# A minibinder for the tail fibre assembly protein gpK

The starting design is a 78-residue minibinder whose three helices cradle the helical N-terminal stretch of its target, the virus tail fibre assembly protein lambda gpK from Pseudomonas.

Target: MSIDWSQLITKAMKEAAAAAARLTEAQALLKSRNEAAAAQIARIQDRIDTLGYGIDSGEATTEDEAEQQVLLGNVKQWKAYKFSLGKVSAQSSWPAAIEWPVQPAVPLIAADPGIPVDSLKLADRPQP

Starting design: SSLSKEDKAKIEEYKRRFAEAVKRSLKSGSRADGERELEKFVKFLKSLVAQGKATVSIIESARSSLLNIVKKVEASSG

Predicted structure:
């Protein structure tokens, strides 16, 4: 009588493979959310800096100053979000059950001529 | 990927133990020795997953290694 070692090995490893798949998926999602947060912080900070140049030169309008104040609040929220993402893998329930921090709103920067409208939809894209 | 040298060494030790247990199972006609060592190895791999150290790639590599071990042991026994 021959022993079906392939079936025994596959069956014995099924739960470990499923747990590893959940870990891999969780790590990929965390990486993606970290990268998206870094991109938003950089985008918002660049607009804040650009508005600051106009304020410093005396060329900025009242609307430019108001926009910068709103964006200063937005970037603070995104930085807090990214800080919270850094704690996700330390949750006691990681990776089996994950409490994701709530993503902040993506600000519209209509005066940014280097950014296509499609790139402004990053936060609105469906996530699997 | 995040496996320590100690973890890698223990994986190799479990593979060696499994190979020896498969040899005993083939001689006896009983799968008990091979199953016992397989269960111990799987328990260790699960602990690595729980520590966030073992990914799908590591588990699939381990599975492939065990299948290859069985092929080699069966070929030499027969």
């Amino acid at each position: 009588m021959s022993i079906d070692w392939s079936q025994l090995i596959t069956k014995a490893m099924k739960e470990a493979a499923a747990a590893a798949a959940r870990l891999t998926e969780a790590q990929a999602l965390l990486k993606s959310r970290n990268e998206a947060a870094a991109a938003q912080i950089a985008r918002i900070q660049d607009r804040i800096d650009t508005l600051g140049y106009g304020i410093d030169s005396g060329e900025a309008t009242t609307e430019d100053e108001a926009e910068q104040q709103v964006l200063l609040g937005n970037v603070k929220q995104w930085k807090a979000y990214k800080f919270s993402l850094g704690k996700v893998s330390a949750q006691s329930s990681w990776p089996a059950a994950i409490e994701w921090p709530v993503q902040p709103a993506v600000p519209l920067i209509a005066a940014d001529p280097g950014i296509p409208v499609d790139s402004l939809k990053l936060a609105d894209r469906p996530q699997p | 990927s995040s496996l320590s040298k100690e973890d890698k060494a223990k994986i190799e030790e479990y593979k060696r133990r499994f190979a020896e247990a498969v040899k005993r199972s083939l001689k006896s006609g009983s799968r008990a020795d091979g199953e016992r060592e397989l269960e111990k190895f799987v328990k260790f791999l699960k602990s690595l997953v729980a520590q966030g150290k073992a990914t799908v790639s590591i588990i699939e590599s381990a599975r492939s290694s065990l299948l290859n071990i069985v092929k080699k042991v069966e070929a030499s026994s027969g």

At one end, binder F18, V22, S25 and V70 surround target W5. In the middle, binder L38, V42, R63, L66 and L67 cover target I9, A12 and M13. Further along, binder V49, V56 and I59 meet a run of target alanines.

Every structure and binding effect here is a computer prediction, with nothing measured. Each mutant of the binder is built on and compared with the current lead, initially the starting design, and its mutations are kept only where stated.

## L45→K and V70→R

Binder L45 grazes target M13, and V70 rests on target W5. What happens when both become positively charged? Predicted binding is far weaker, and no reliable complex emerges. Charges are probably costly in these nonpolar surroundings, though either mutation could be responsible.

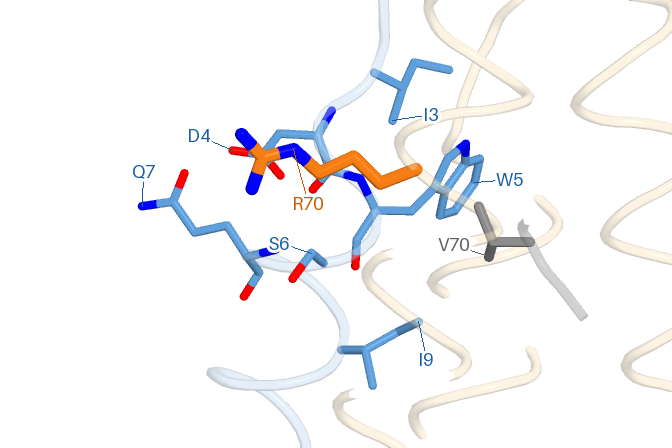
V70→R, overlaid on the earlier pose near target W5 and I9, with the old side chain gray, the new one orange and target residues blue. Each close-up shows one of several predicted models, with close polar atoms joined by dashes; a bond that most other predictions lack is treated as absent in the text.

## S2→N, R31→P and L67→E

Binder S2 has no lasting target contact, R31 lies against target I3 and L8, and L67 against target S6 and I9. Does replacing them matter? Predicted binding is about the same. Proline keeps only target I3, while glutamate retains target I9 and hydrogen-bonds to S6, which may offset the loss.

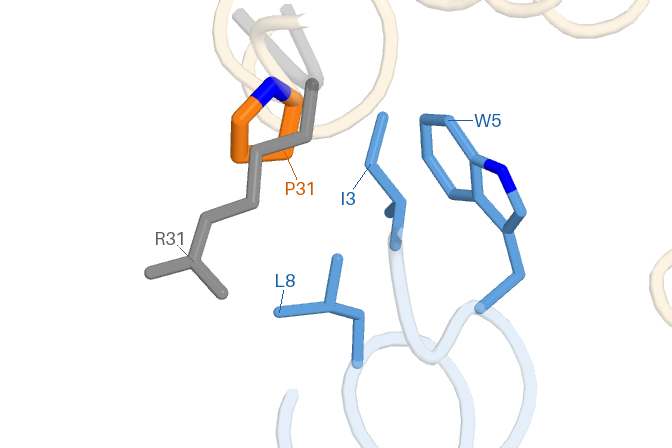
R31→P beside target I3, W5 and L8.

## R31→P, I59→V and V70→A

Binder R31 meets target I3 and L8, I59 meets target A16 and A17, and V70 meets target W5. How do smaller side chains fare? The modelled interaction hardly changes. Proline again loses target L8, but valine adds target A20 and alanine still reaches W5, so enough packing seems to survive.

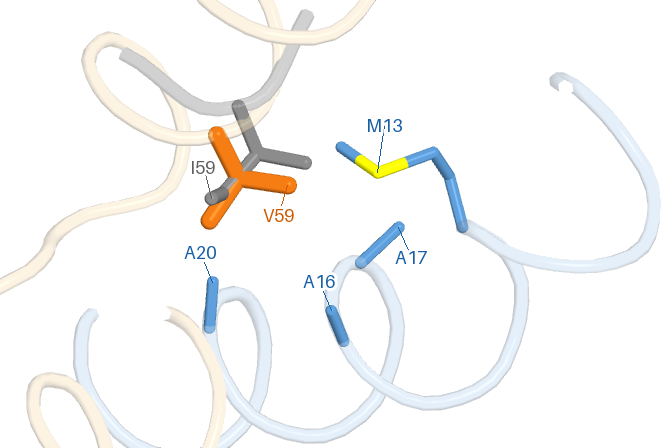
I59→V beside target A16, A17 and A20.

## F18→W, L45→F and L66→K

Binder F18 touches target W5 and I9, L45 skims target M13, and L66 covers target I9. What do two larger aromatics and a lysine do? They are predicted to impair binding severely, leaving no dependable pose. Crowding or a buried charge is plausible, but there are no contacts to check.

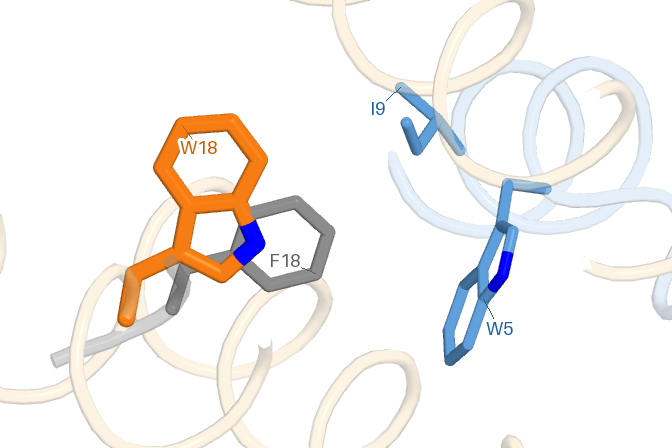
F18→W, overlaid on the earlier pose beside target W5 and I9.

## R31→T, A50→S and S65→E

Of these binder residues, only R31 has steady partners, target I3 and L8. Do the polar replacements shift anything? Predicted binding stays roughly level. Threonine holds both partners and adds target W5, serine brushes target W94 and P95, and glutamate finds no lasting contact. Binder position 31 appears tolerant.

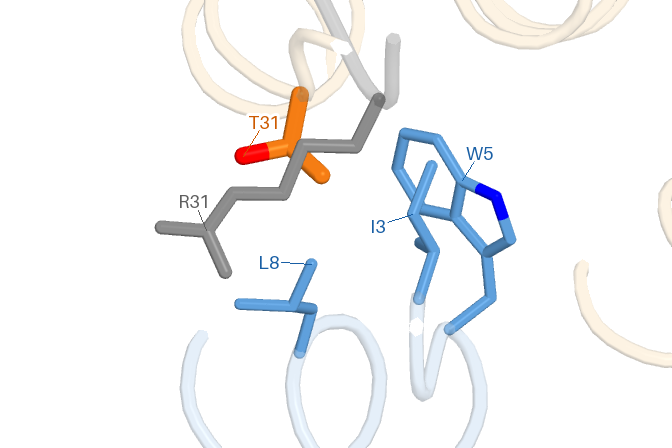
R31→T beside target I3, W5 and L8.

## V56→K and E74→R

Binder V56 sits on target A20 and A21, while E74 just reaches target I3 and W5. How do long, basic side chains compare? The modelled interaction is essentially unchanged. Arginine hydrogen-bonds to the backbone of target I3, but lysine only skims target A20 and T24, so gain and loss may cancel.

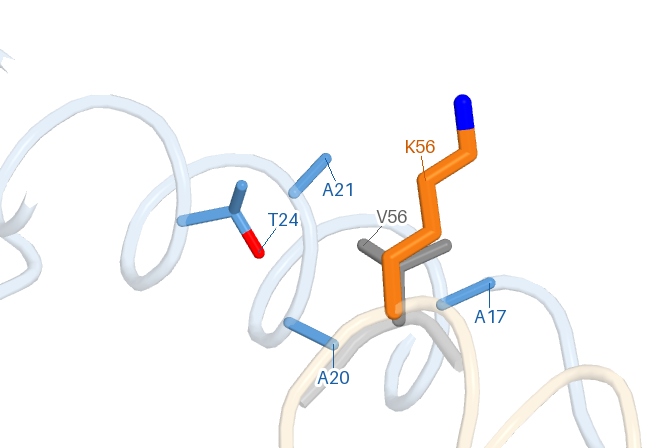
V56→K beside target A20, A21 and T24.

## S25→I and R63→W

Binder S25 touches target W5, and R63 hydrogen-bonds to target T10 while leaning on M13. What follows from more hydrophobic bulk? Predicted binding is weaker. Isoleucine keeps target W5, and tryptophan covers target T10, M13 and K14 without the hydrogen bond. Binder R31 and V42 each lose a partner, suggesting that the bulk disturbs neighbouring packing.

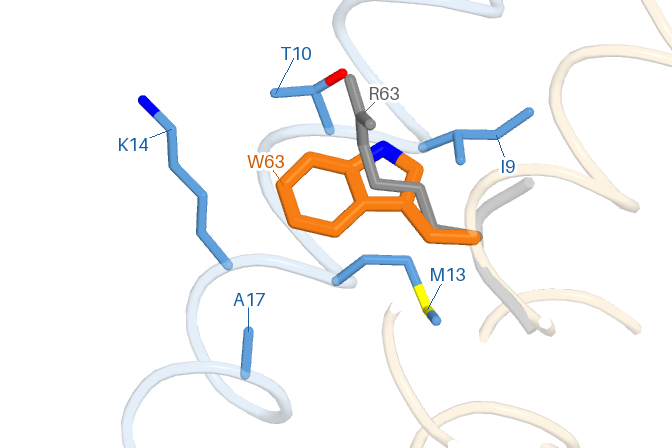
R63→W beside target T10, M13 and K14.

## V42→S and R63→F

Binder V42 contacts target A12 and M13, near where R63 meets target T10 and M13. How do serine and phenylalanine do here? Predicted binding holds about steady. The ring spreads over target I9, A12, M13 and A16, while serine scarcely reaches A12. Added packing at one position may balance its loss at the other.

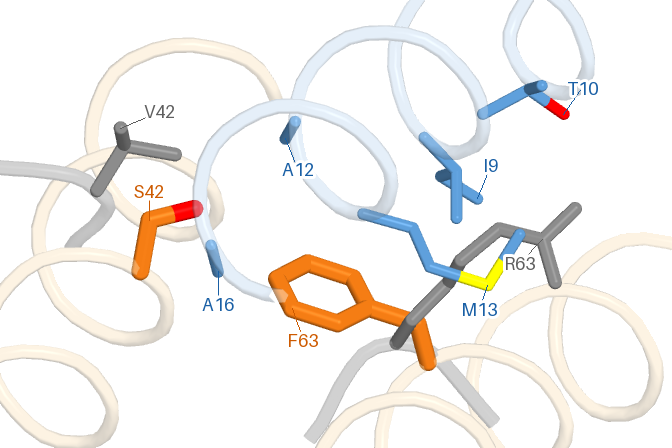
R63→F and V42→S beside target I9, A12, M13 and A16.

## K46→L, R63→F and V70→A

Binder K46 forms a salt bridge with target E15 and touches A16, R63 hydrogen-bonds to target T10, and V70 meets target W5. What if all three positions are nonpolar? The modelled interaction gets stronger, and this mutant becomes the current lead.

Leucine lies on target A19 and A20, phenylalanine on target I9, A12 and M13, and alanine on target W5. Binder V49 gains target L23, and binder A50 makes a backbone hydrogen bond to target Q27. Covering this nonpolar face probably outweighs the lost polar bonds, though no single mutation can be credited.

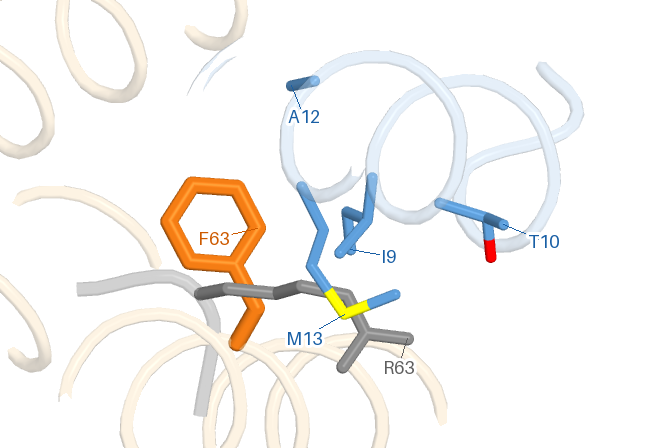
R63→F beside target I9, T10, A12 and M13.

## V49→I and E60→K

Binder V49 now rests on target L23, and E60 grazes target M13. Do an extra carbon and a reversed charge register? Predicted binding is much as before. Both replacements keep the same contacts, so the target seems to be offered little new.

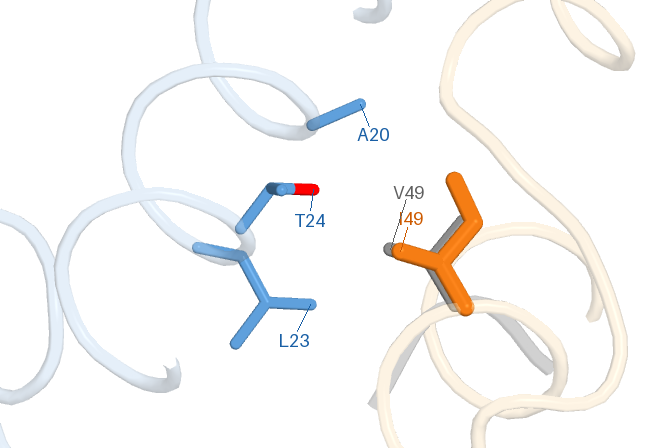
V49→I beside target A20, L23 and T24.

## E35→L and E60→I

In the current lead, binder E35 only brushes target L8, as E60 does target M13. What comes of making both hydrophobic? The pair is predicted to improve binding and is carried forward. Leucine settles against target L8, while isoleucine remains marginal at M13. Binder S25 gains a hydrogen bond to target W5, and F63 reaches target A16. Removing carboxylates from beside oily side chains plausibly lowers the cost of shedding water.

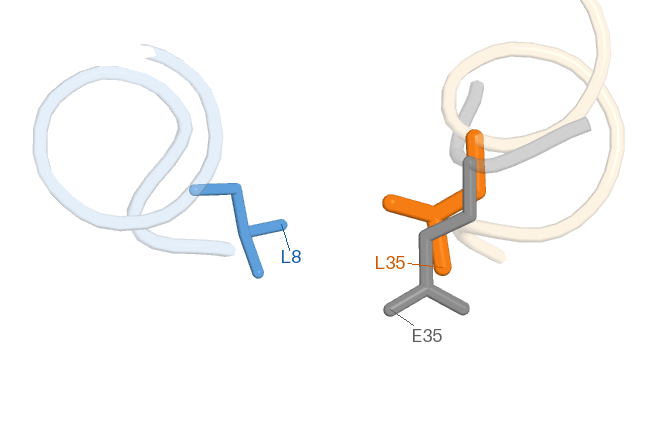
E35→L beside target L8.

## V42→S, I59→V and L67→F

Binder V42 and I59 both touch target A16, and L67 touches target S6 and I9. What if two shrink while the third grows? Predicted binding is stronger, and all three mutations enter the current lead. Phenylalanine extends across target S6, I9, T10 and M13, valine keeps A16, and serine nearly lets it go. Binder I60 also gains target A17. The ring's broad coverage is a likely contributor, but it is not tested alone.

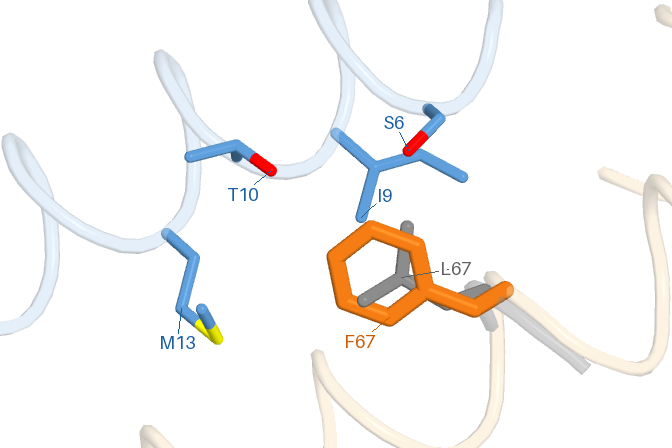
L67→F beside target S6, I9, T10 and M13.

## A50→T, F63→Q and L66→S

Binder A50 has its backbone hydrogen bond to target Q27, F63 covers target A12, M13 and A16, and L66 meets target I9. How do polar substitutes fare? The modelled interaction gets much weaker. The bond to target Q27 disappears, glutamine touches only target I9 and M13, and serine stays on I9. Thinner hydrophobic packing and the missing bond may both count.

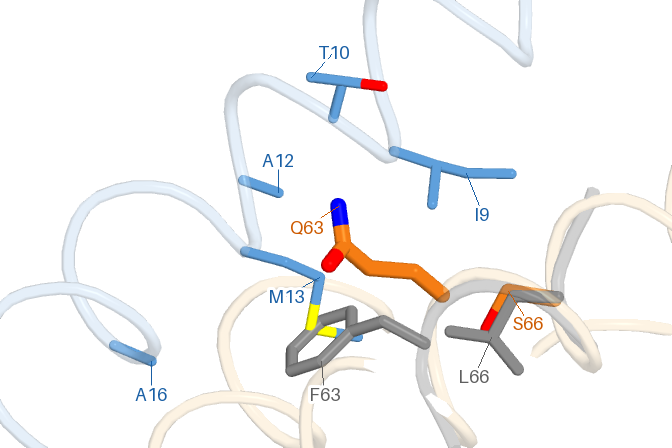
F63→Q and L66→S beside target I9, A12, M13 and A16.

## L38→V and V59→I

Binder L38 spans target L8, I9 and A12, and V59 touches target A16. What does shortening one and lengthening the other do? It is predicted to weaken binding. Valine reaches only target L8, whereas isoleucine keeps A16. Lost reach at binder position 38 seems the likelier cause, although binder I60 also loses target A17.

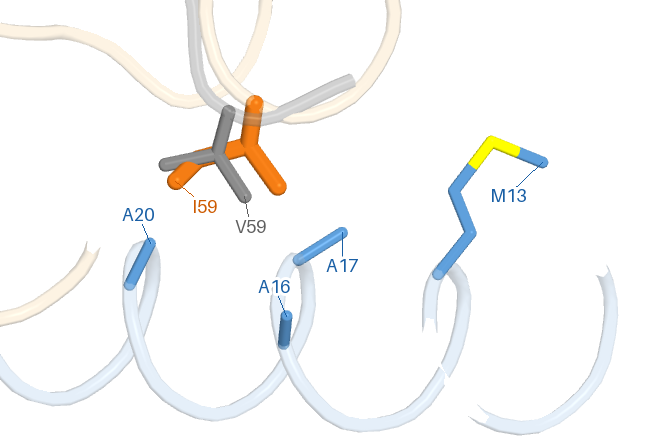
V59→I beside target M13, A16, A17 and A20.

## A50→I and F63→L

Binder A50 bonds to target Q27, and F63 lies over target A12, M13 and A16. What happens with branched hydrophobic replacements? Predicted binding is far weaker. Isoleucine preserves the backbone bond and adds target L23, but leucine retains only target M13. This suggests that binder position 63 benefits from the ring's shape as well as its hydrophobicity, though bulk at position 50 may also hurt.

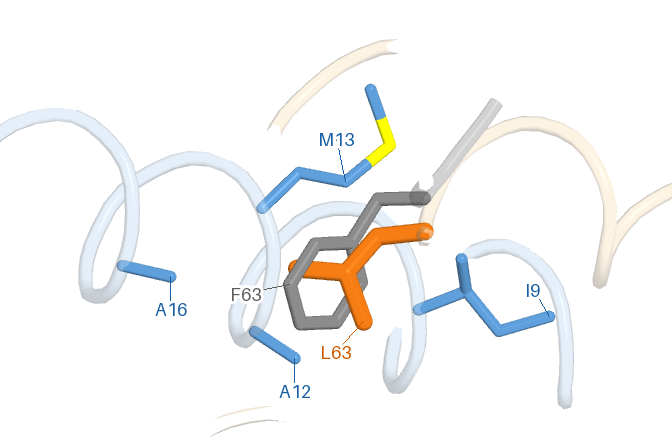
F63→L beside target I9, A12, M13 and A16.

## L46→Q, V49→D and F67→Y

Binder L46 and V49 together cover target A19, A20 and L23, while F67 stretches from target S6 to M13. What does added polarity bring? The mutant is predicted to impair binding greatly, and its placement is uncertain. A likely reason is that the target's alanine and leucine side chains offer no hydrogen bonds to an amide or carboxylate.

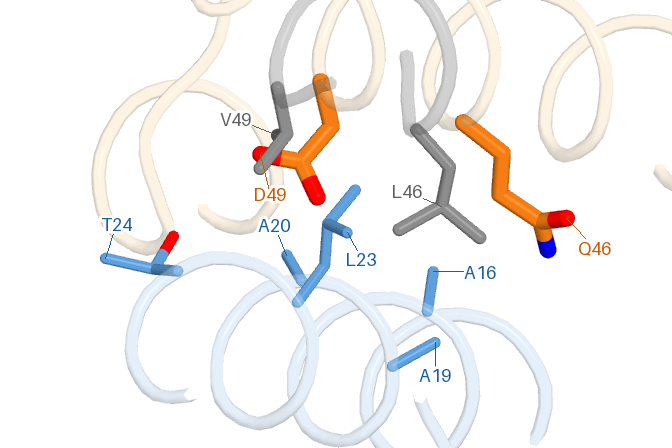
V49→D and L46→Q beside target A19, A20 and L23.

## S30→R, L46→A and A50→G

Binder S30 skims target I3 from a loop, L46 covers target A19 and A20, and A50 bonds to target Q27. How does a loop arginine with two trimmed side chains perform? The modelled interaction gets weaker. Arginine stays peripheral and glycine keeps the backbone bond, but alanine leaves both target alanines and merely grazes L23. It is probably too short to replace leucine, and glycine may loosen the helix.

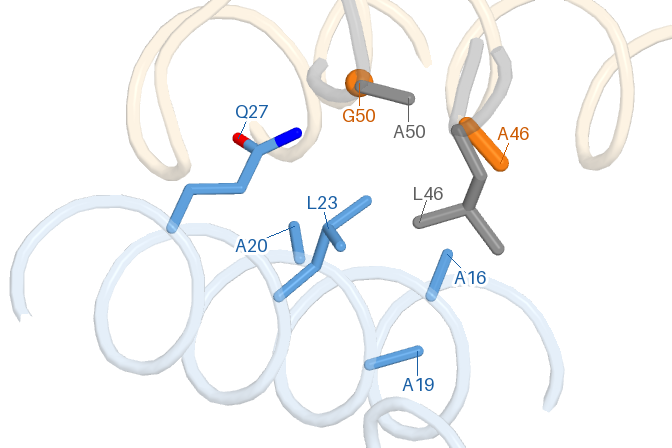
L46→A and A50→G beside target A19, A20, L23 and Q27.

## F18→I, S25→I and A50→L

Binder F18 presses on target W5 and I9, S25 lightly touches target I3 and W5, and A50 bonds to target Q27. What do three branched side chains make of these sites? Predicted binding is much weaker, with no trustworthy pose to explain why. Losing the ring or crowding either small position could be the cause.

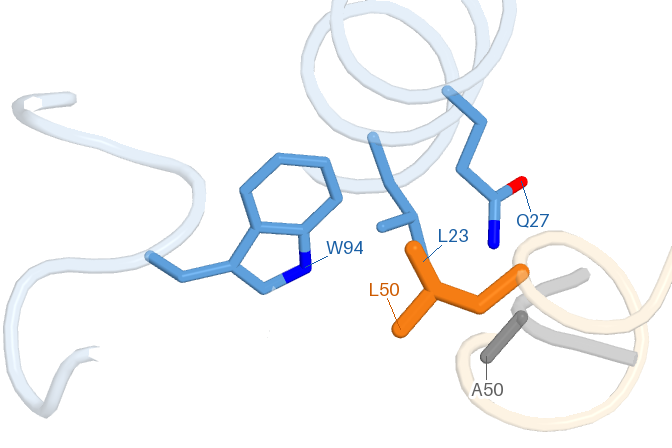
A50→L, overlaid on the earlier pose beside target L23, Q27 and W94.

## The final design and what the target wants

The best design carries E35→L, V42→S, K46→L, I59→V, E60→I, R63→F, L67→F and V70→A. Its predicted binding is far stronger than the starting design's, and its interface is modelled with confidence.

Final design: SSLSKEDKAKIEEYKRRFAEAVKRSLKSGSRADGLRELEKFSKFLLSLVAQGKATVSIVISAFSSLFNIAKKVEASSG

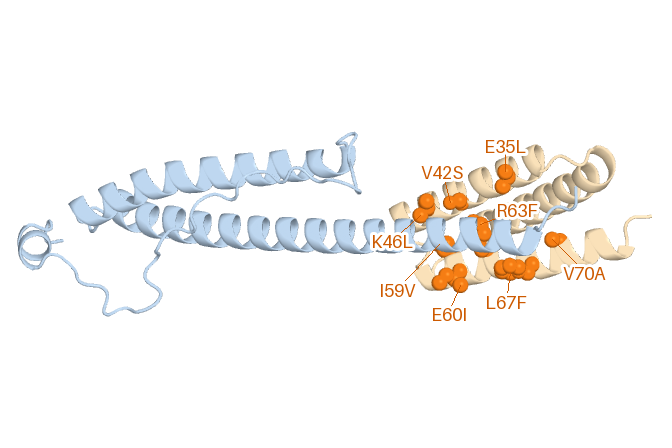
The whole final complex, with the target pale blue, the binder pale orange and side chains that differ from the start as orange spheres.

The predictions favor a continuous nonpolar cradle for the target helix from W5 to L23. In the centre, they favor phenylalanines at binder positions 63 and 67, flanking target M13. Around target W5, L8 and I9, they favor binder F18 with leucines at 35, 38 and 66. Over target A19, A20 and L23, they favor leucine at binder position 46 and valine or isoleucine at 49, next to a small A50 whose backbone bonds to target Q27.

Binder position 31 accepts varied side chains, and position 70 accepts valine or alanine. The changes to avoid are charged or polar groups at binder positions 45, 49 and 66, arginine at 70, shorter side chains at 38 and 46, and replacement of F18 or F63. Because every mutant combines mutations, these preferences for individual positions remain inferences.